# Design review: an antibody Fv against a Bacillota putative nucleotidyltransferase

The site on this putative nucleotidyltransferase from Bacillota is largely polar. One helix presents an arginine and a histidine near one end and acidic side chains toward the other, with loops alongside. A binder must compensate these groups for the water it displaces while finding enough surface to pack against.

Target sequence: MVNNLDERIVLRIREIGQLYPIERIVLFGSRARGDHRPTSDIDLAIFPLPGLNSRGHMISDLDELNTLLKIDTLIINRGVEPKIIDNILKEGVTLYERAGDKTP

Starting Fv: VH: EVKLVESGGGLVKPGGSLKLSCAASGFTFSKSFMSWVRQSPEKRLEWVAEVGRGGSKTYYPDTVTGRFTISRDNAKNILYLEMSSLRSEDTAMYYCTRYERDVEANQLYVYWGQGTLVTVSA VL: DILLTQSPASLSASVGETVTITCRASENIGSYLAWYQQKQGKSPQLLVYNAKNLAEGVPSRFSGSGSDTQFSLKINTLQPEDFGTYYCQHLDLKPYTFGGGTKLEIK

Predicted complex (target, then binder):
Amino acid sequence: MVNNLDERIVLRIREIGQLYPIERIVLFGSRARGDHRPTSDIDLAIFPLPGLNSRGHMISDLDELNTLLKIDTLIINRGVEPKIIDNILKEGVTLYERAGDKTP
Amino acid sequence: EVKLVESGGGLVKPGGSLKLSCAASGFTFSKSFMSWVRQSPEKRLEWVAEVGRGGSKTYYPDTVTGRFTISRDNAKNILYLEMSSLRSEDTAMYYCTRYERDVEANQLYVYWGQGTLVTVSA
Amino acid sequence: DILLTQSPASLSASVGETVTITCRASENIGSYLAWYQQKQGKSPQLLVYNAKNLAEGVPSRFSGSGSDTQFSLKINTLQPEDFGTYYCQHLDLKPYTFGGGTKLEIK
């Protein structure tokens, strides 16, 4: 179990993160807090990197996650309400984060 | 070599149905988004359907929603378009298209087949 | 739906000239724009993606530029094989609409 999600779903989310210019993918909402119902949505915040040029295709990959649960995707940009971003930072669980440059 | 070969086009009366096929080879089919794009006699291009890599999610513009159904068979490497309730404005050359981003190579692969002609005439 | 307006609709030019074709989007699409070339009797082929990246095998005389709502395709030193029709397409949110095309003819 990873943050109340099937491990195979989490692995697929990480694969999608590698396929696109994405800084990180954060689970938020009730599943991140742990107060969800079994039928609760999967709320994902996507922190993009410059050059994300296939938004429609990225969302399509997320829509195909192997689950009957609804996937709610929020792409973080400057137009997103700061309160929403604050809640994500407070309660979110990082599922994917792009590795930084590692100095030898 | 990448190959996309469409078939199933033809002449049909308004209200009729057709099923198009696209045989694909030369790439890993299941890693690609597959779509249908049509070109009208006036040379206008319109994206009309897309299916996700796994085949479980499909997408359409309002112009064809409810009349067209895209599907894919990843075991056979075939893309399909089932068309029903055809109208004269559906007359077009129908192209099978492959979209695949290769992040490692920093490349985008977008390939079009040669098309199959659908003519809807009263 | 995002509307793409190409201009000009047609263009006449001689071999050796430099031409520019434009594509204007009705909304900000970032860099989510591709350019295609369609020669007479053939299917379209990708020239440029992400507004400015040349597709594999495309000659360097082609260049794309722009972002947000205004985009251009420039063809330096036209060659005989460059005549045909050019289309822009956005790959932002669905539906992935196309511009109306620009027919490039021999003067």
């Amino acid at each position: 179990m990873v943050n109340n999600l099937d491990e195979r779903i989490v692995l697929r989310i990480r694969e999608i993160g590698q396929l696109y210019p994405i800084e990180r993918i954060v689970l938020f909402g009730s599943r991140a807090r742990g107060d969800h119902r079994p039928t609760s949505d999967i709320d994902l915040a996507i922190f993009p990197l410059p050059g994300l040029n296939s938004r429609g295709h990225m969302i399509s990959d997320l829509d195909e996650l192997n689950t009957l649960l609804k996937i709610d995707t929020l792409i973080i940009n400057r137009g997103v309400e700061p309160k929403i971003i604050d809640n994500i930072l407070k309660e979110g669980v990082t599922l994917y984060e792009r590795a930084g440059d590692k100095t030898p | 070599e990448v190959k996309l070969v469409e078939s199933g086009g033809g002449l049909v009366k308004p209200g009729g149905s057709l099923k198009l096929s696209c045989a694909a080879s030369g790439f890993t089919f299941s890693k690609s988004f597959m779509s249908w794009v049509r070109q009208s006699p006036e040379k206008r291009l319109e994206w009309v359907a897309e299916v996700g890599r796994g085949g479980s999610k499909t997408y359409y513009p309002d112009t064809v929603t409810g009349r067209f159904t895209i599907s894919r068979d990843n075991a056979k490497n075939i893309l399909y378009l089932e068309m029903s309730s055809l109208r004269s404005e559906d007359t077009a050359m129908y192209y099978c298209t492959r979209y695949e981003r290769d992040v490692e190579a920093n490349q985008l692969y977008v390939y079009w087949g040669q098309g199959t002609l659908v003519t809807v005439s009263a | 739906d995002i509307l793409l307006t190409q201009s000009p609709a047609s263009l006449s030019a001689s071999v050796g000239e430099t031409v520019t074709i434009t594509c204007r989007a009705s909304e900000n699409i970032g860099s989510y724009l591709a350019w295609y070339q369609q020669k007479q009797g053939k299917s379209p082929q990708l020239l440029v993606y992400n507004a400015k990246n040349l597709a594999e095998g495309v000659p360097s005389r082609f260049s794309g530029s722009g972002s947000d709502t205004q985009f251009s395709l420039k063809i330096n030193t036209l060659q005989p094989e460059d005549f045909g029709t050019y289309y822009c397409q956005h790959l932002d949110l669905k539906p992935y609409t196309f511009g109306g095309g620009t027919k490039l003819e021999i003067k």

Binder residues carry H: or L: for the heavy or light chain, and target residues have no prefix. Numbering runs sequentially along each chain. Every structure and outcome here is a computed prediction, not a laboratory measurement.

## 1. L:Leu91→Phe and L:Asp92→Pro

In CDR-L3, L:Leu91 grazes Asn53 through Gly56, while L:Asp92 makes a salt bridge with Arg55 and a backbone hydrogen bond with Gly56. Predicted effect on the binder's hold: looser. No reliable pose emerges. Proline lacks an amide hydrogen and may disrupt backbone pairing, but phenylalanine could also be responsible.

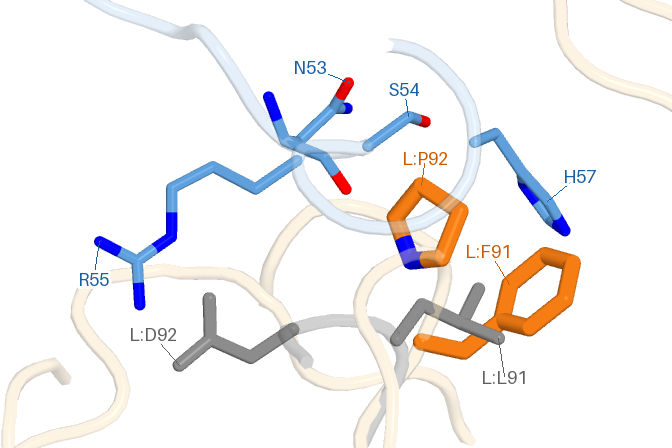
L:Leu91→Phe and L:Asp92→Pro laid onto the earlier pose near Asn53, Ser54, Arg55 and His57, with old side chains gray, new ones orange and target residues blue. These views use one predicted model apiece and draw its polar contacts as dashes; a bond that most other predictions lack is treated as absent in the text.

## 2. H:Phe33→Asn and L:Tyr96→Asn

H:Phe33 in CDR-H1 rests against His57, Ser60 and Asp61, and L:Tyr96 in CDR-L3 against Gly56 and His57. Affinity is estimated to be far below the incumbent's. The variant cannot be placed with confidence; removing both rings probably strips away packing around His57.

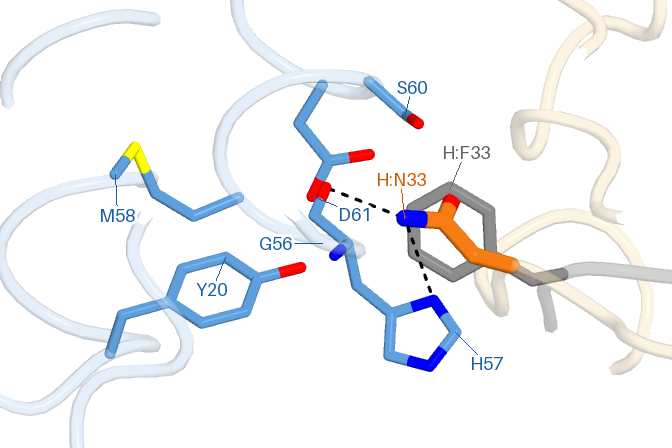
H:Phe33→Asn near His57, Ser60 and Asp61.

## 3. H:Gly52→Asn

H:Gly52 in CDR-H2 only brushes Glu64. The prediction is no gain, no loss. Asparagine hydrogen-bonds to Glu64, but the backbones of H:Arg53 and H:Gly54 stop doing so, which suggests an even trade. Glycine stays.

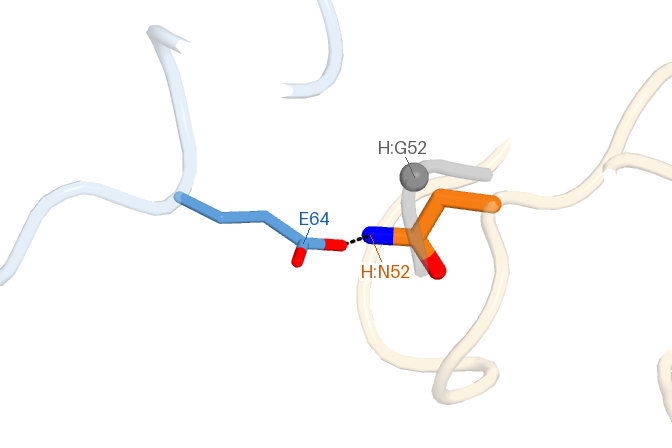
H:Gly52→Asn beside Glu64.

## 4. L:Lys94→Tyr

This CDR-L3 lysine hydrogen-bonds to Ser60 and the Gly56 backbone. The modelled hold is tighter, making this variant the incumbent. Tyrosine gives up both bonds and lies against Gly56. Glycine leaves the helix surface exposed, which plausibly suits a flat ring better than a flexible, charged chain.

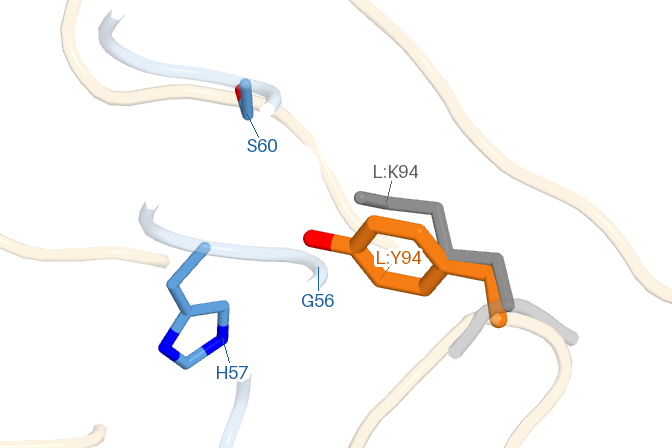
L:Lys94→Tyr near Gly56, His57 and Ser60.

## 5. H:Arg53→Gln

H:Arg53 in CDR-H2 forms a salt bridge with Asp61 and a hydrogen bond with Tyr20, though it sits near the like-charged Arg12. Estimated affinity falls far below the incumbent's. Glutamine makes only a backbone hydrogen bond to Glu64. Pairing with Asp61 apparently outweighs any repulsion from Arg12.

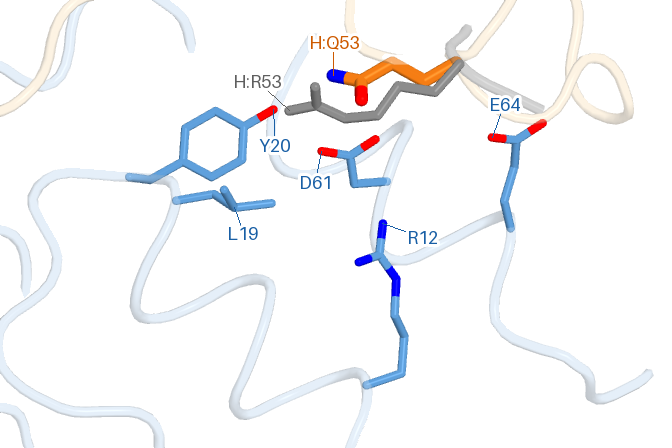
H:Arg53→Gln among Arg12, Tyr20, Asp61 and Glu64.

## 6. H:Phe33→His and L:Leu91→Val

H:Phe33 covers His57, Ser60 and Asp61, while L:Leu91 skims Asn53 and Ser54. Predicted binding neither gains nor loses, so the incumbent stands. Histidine still packs against His57 and hydrogen-bonds to its backbone and to Asp61; valine gains packing and a backbone bond with Ser54. A polar ring seems tolerable, although the changes could offset each other.

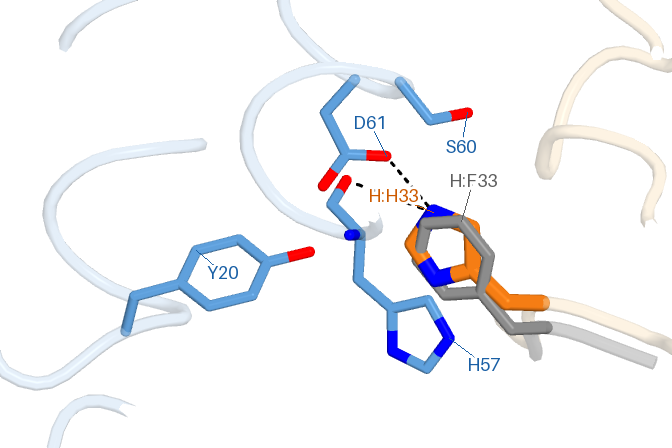
H:Phe33→His near Tyr20, His57, Ser60 and Asp61.

## 7. H:Gly54→Ser

The backbone of H:Gly54 in CDR-H2 hydrogen-bonds to Glu64. Computed effect on the hold: neither tighter nor looser. Serine adds a side-chain bond to Glu64 as H:Gly55 loses its backbone bond, perhaps because the carboxylate already has enough donors. The change is not kept.

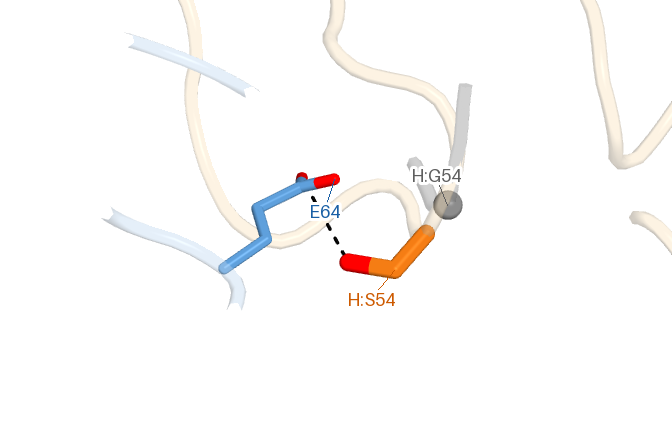
H:Gly54→Ser beside Glu64.

## 8. L:Leu91→Met

L:Leu91 has only marginal contact with Asn53 and Ser54. Affinity is estimated to be higher than the incumbent's, and the change carries forward. Methionine merely grazes Asn53, so the contacts do not explain the gain.

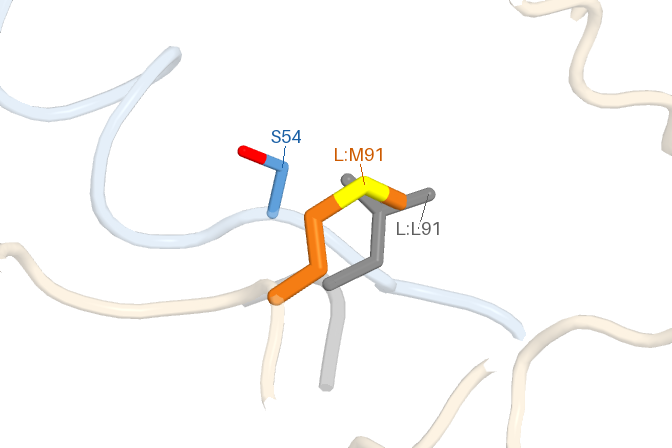
L:Leu91→Met beside Ser54.

## 9. H:Gly52→Leu and H:Asn106→Ser

H:Gly52 lightly touches Ser60 and Glu64, and H:Asn106 in CDR-H3 just reaches Gly51. This variant is one to drop, predicted to bind far worse. Leucine presses against Ser60 and Glu64, H:Gly54 and H:Gly55 lose their bonds to Glu64, and serine finds no lasting contact. Leucine may disturb the loop without offering asparagine's compensating hydrogen bond, but its effect is not isolated.

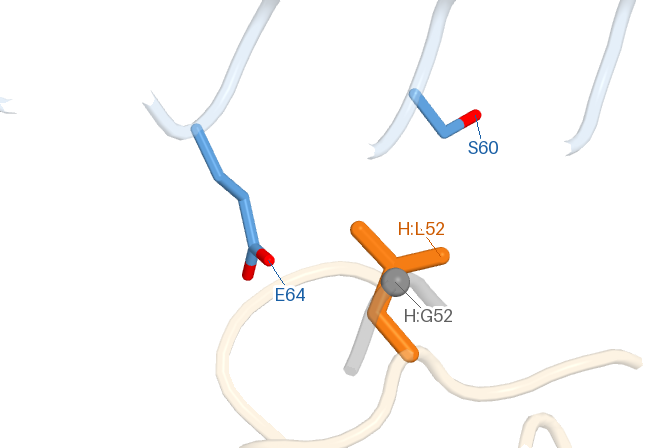
H:Gly52→Leu near Ser60 and Glu64.

## 10. H:Phe33→Val and L:Leu93→Pro

H:Phe33 spans His57, Ser60 and Asp61, and L:Leu93 in CDR-L3 leans on Arg55. The predicted hold is much looser. Valine reaches only His57, proline makes no steady contact, and L:Asp92 loses its bonds to the Arg55 and Gly56 backbone. Reduced packing, a distorted CDR-L3 or both could be the cause.

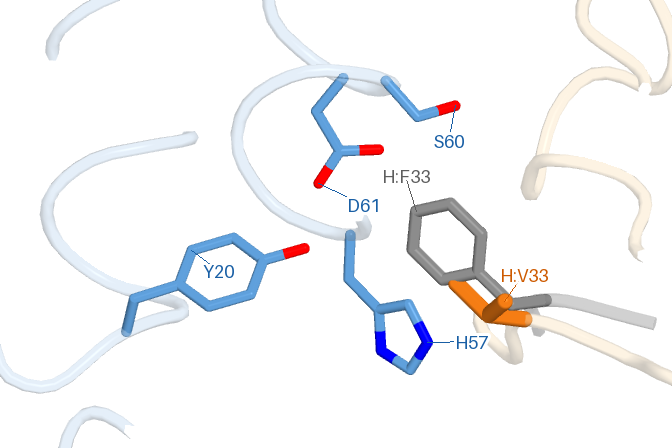
H:Phe33→Val near Tyr20, His57, Ser60 and Asp61.

## 11. L:Tyr32→Met and L:Tyr96→Phe

L:Tyr32 in CDR-L1 lies along Leu52, Asn53 and Arg55; in the incumbent, L:Tyr96 hydrogen-bonds to His57. Estimated affinity rises, and both changes join the incumbent. Methionine extends the packing to Ser54, phenylalanine rests against His57, and the CDR-L3 backbone gains bonds to Ser54 and Arg55. The light chain may settle more snugly, though neither change can be credited alone.

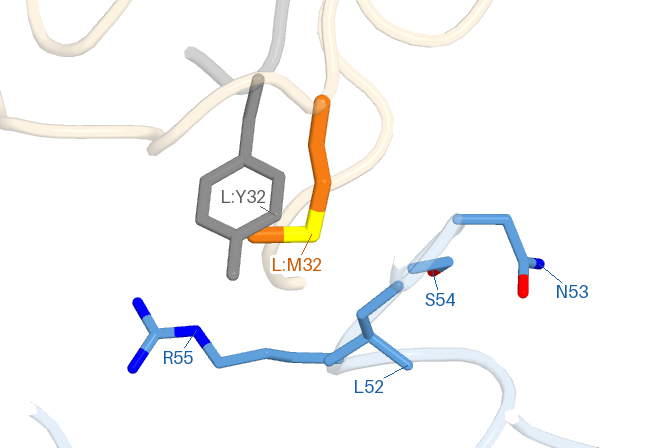
L:Tyr32→Met near Leu52, Asn53, Ser54 and Arg55.

## 12. L:Asn50→Tyr

L:Asn50 in CDR-L2 now hydrogen-bonds to the Gly51 backbone. The variant is expected to bind worse and is dropped. Tyrosine finds no stable partner, and L:Met32 loses contact with Leu52 and Arg55, suggesting that the larger ring unsettles neighbouring packing.

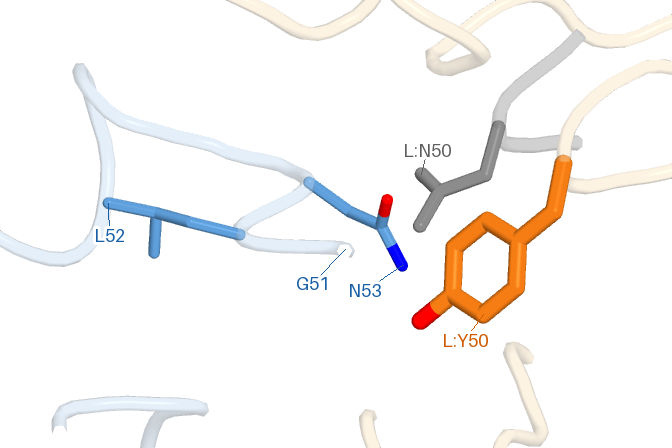
L:Asn50→Tyr near Gly51, Leu52 and Asn53.

## 13. H:Glu50→Met and H:Tyr99→Trp

H:Glu50 in CDR-H2 hydrogen-bonds to His57, and H:Tyr99 in CDR-H3 packs against it. Modelled effect on the hold: looser. Both replacements touch His57, and tryptophan also reaches Asn53 and Ser54. The extra packing may not repay the lost hydrogen bond, though tryptophan's bulk could itself be costly.

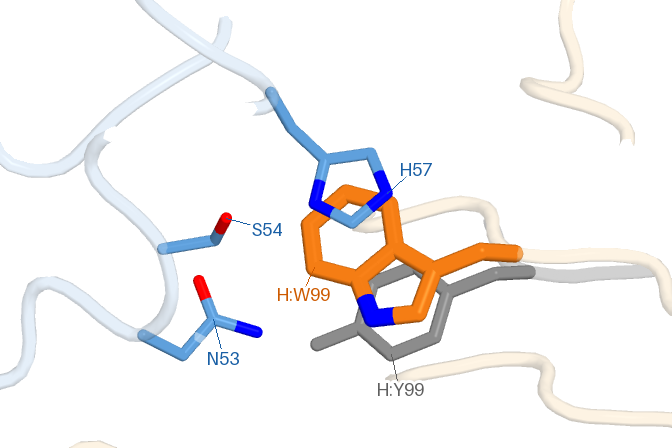
H:Tyr99→Trp near Asn53, Ser54 and His57.

## 14. L:Asp92→Glu

L:Asp92 pairs its charge with Arg55, and its backbone bonds to Ser54, Arg55 and Gly56. Affinity is estimated to be close to that of the incumbent, which stays. Glutamate preserves the salt bridge and the backbone bonds to Arg55 and Gly56, so the extra length appears to matter little.

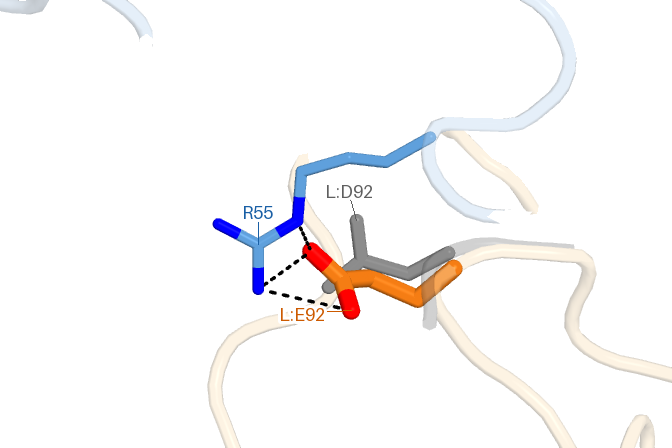
L:Asp92→Glu beside Arg55.

## 15. H:Arg53→Lys and L:Asp92→Trp

H:Arg53 engages Tyr20, Asp61 and Glu64, while L:Asp92 contacts Ser54 through Gly56. No gain or loss is predicted, and neither change is kept. Lysine loses the Tyr20 bond but retains the Asp61 salt bridge. Tryptophan trades the Arg55 salt bridge for packing and keeps the backbone bonds to Arg55 and Gly56, which may matter more than charge at this position.

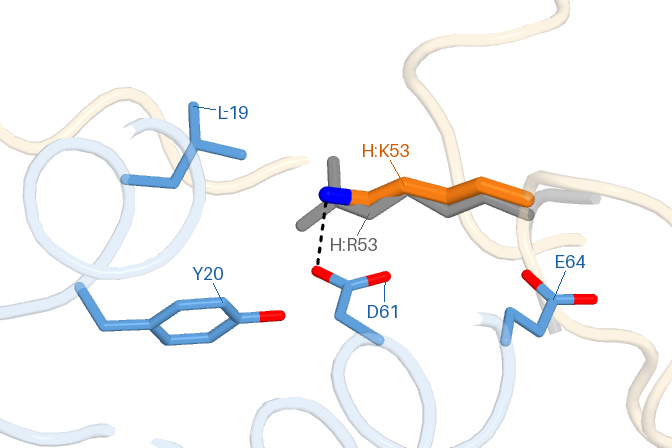
H:Arg53→Lys among Leu19, Tyr20, Asp61 and Glu64.

## The resulting design

The best design is variant 11, which carries L:Tyr32→Met, L:Leu91→Met, L:Lys94→Tyr and L:Tyr96→Phe. It is predicted to bind far better than the start, with a confidently modelled interface.

Final Fv: VH: EVKLVESGGGLVKPGGSLKLSCAASGFTFSKSFMSWVRQSPEKRLEWVAEVGRGGSKTYYPDTVTGRFTISRDNAKNILYLEMSSLRSEDTAMYYCTRYERDVEANQLYVYWGQGTLVTVSA VL: DILLTQSPASLSASVGETVTITCRASENIGSMLAWYQQKQGKSPQLLVYNAKNLAEGVPSRFSGSGSDTQFSLKINTLQPEDFGTYYCQHMDLYPFTFGGGTKLEIK

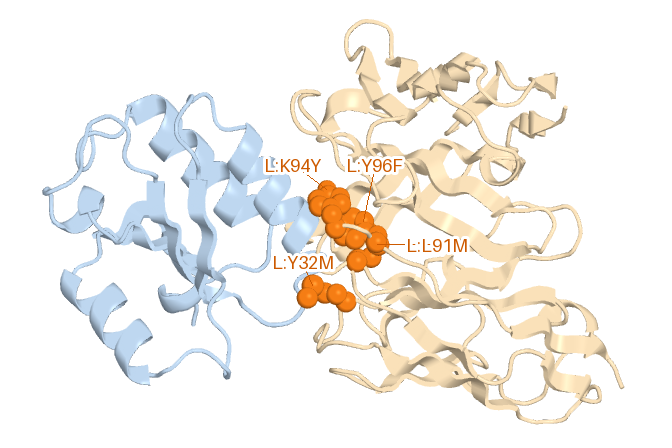
The final complex, with the target pale blue, the binder pale orange and side chains that differ from the start as orange spheres.

## What this target wants

At the acidic end of the helix, the predictions favor a positive side chain at H:53 facing Asp61, and a compact, glycine-rich CDR-H2 whose backbone cradles Glu64. Extra side-chain donors to Glu64 bring no gain. Around His57, they favor rings at H:33, H:99 and L:96, with H:Glu50 as a hydrogen-bond partner.

Along Gly51 to Gly56, they favor methionine at L:32 (tested only with L:Phe96), methionine at L:91, tyrosine at L:94 and asparagine over tyrosine at L:50. L:92 appears to accept varied side chains provided its backbone pairing survives.

The clearest thing to avoid is losing the charge at H:53. Paired changes also argue, less directly, against proline at L:92 or L:93, leucine at H:52, and small side chains in place of the rings around His57.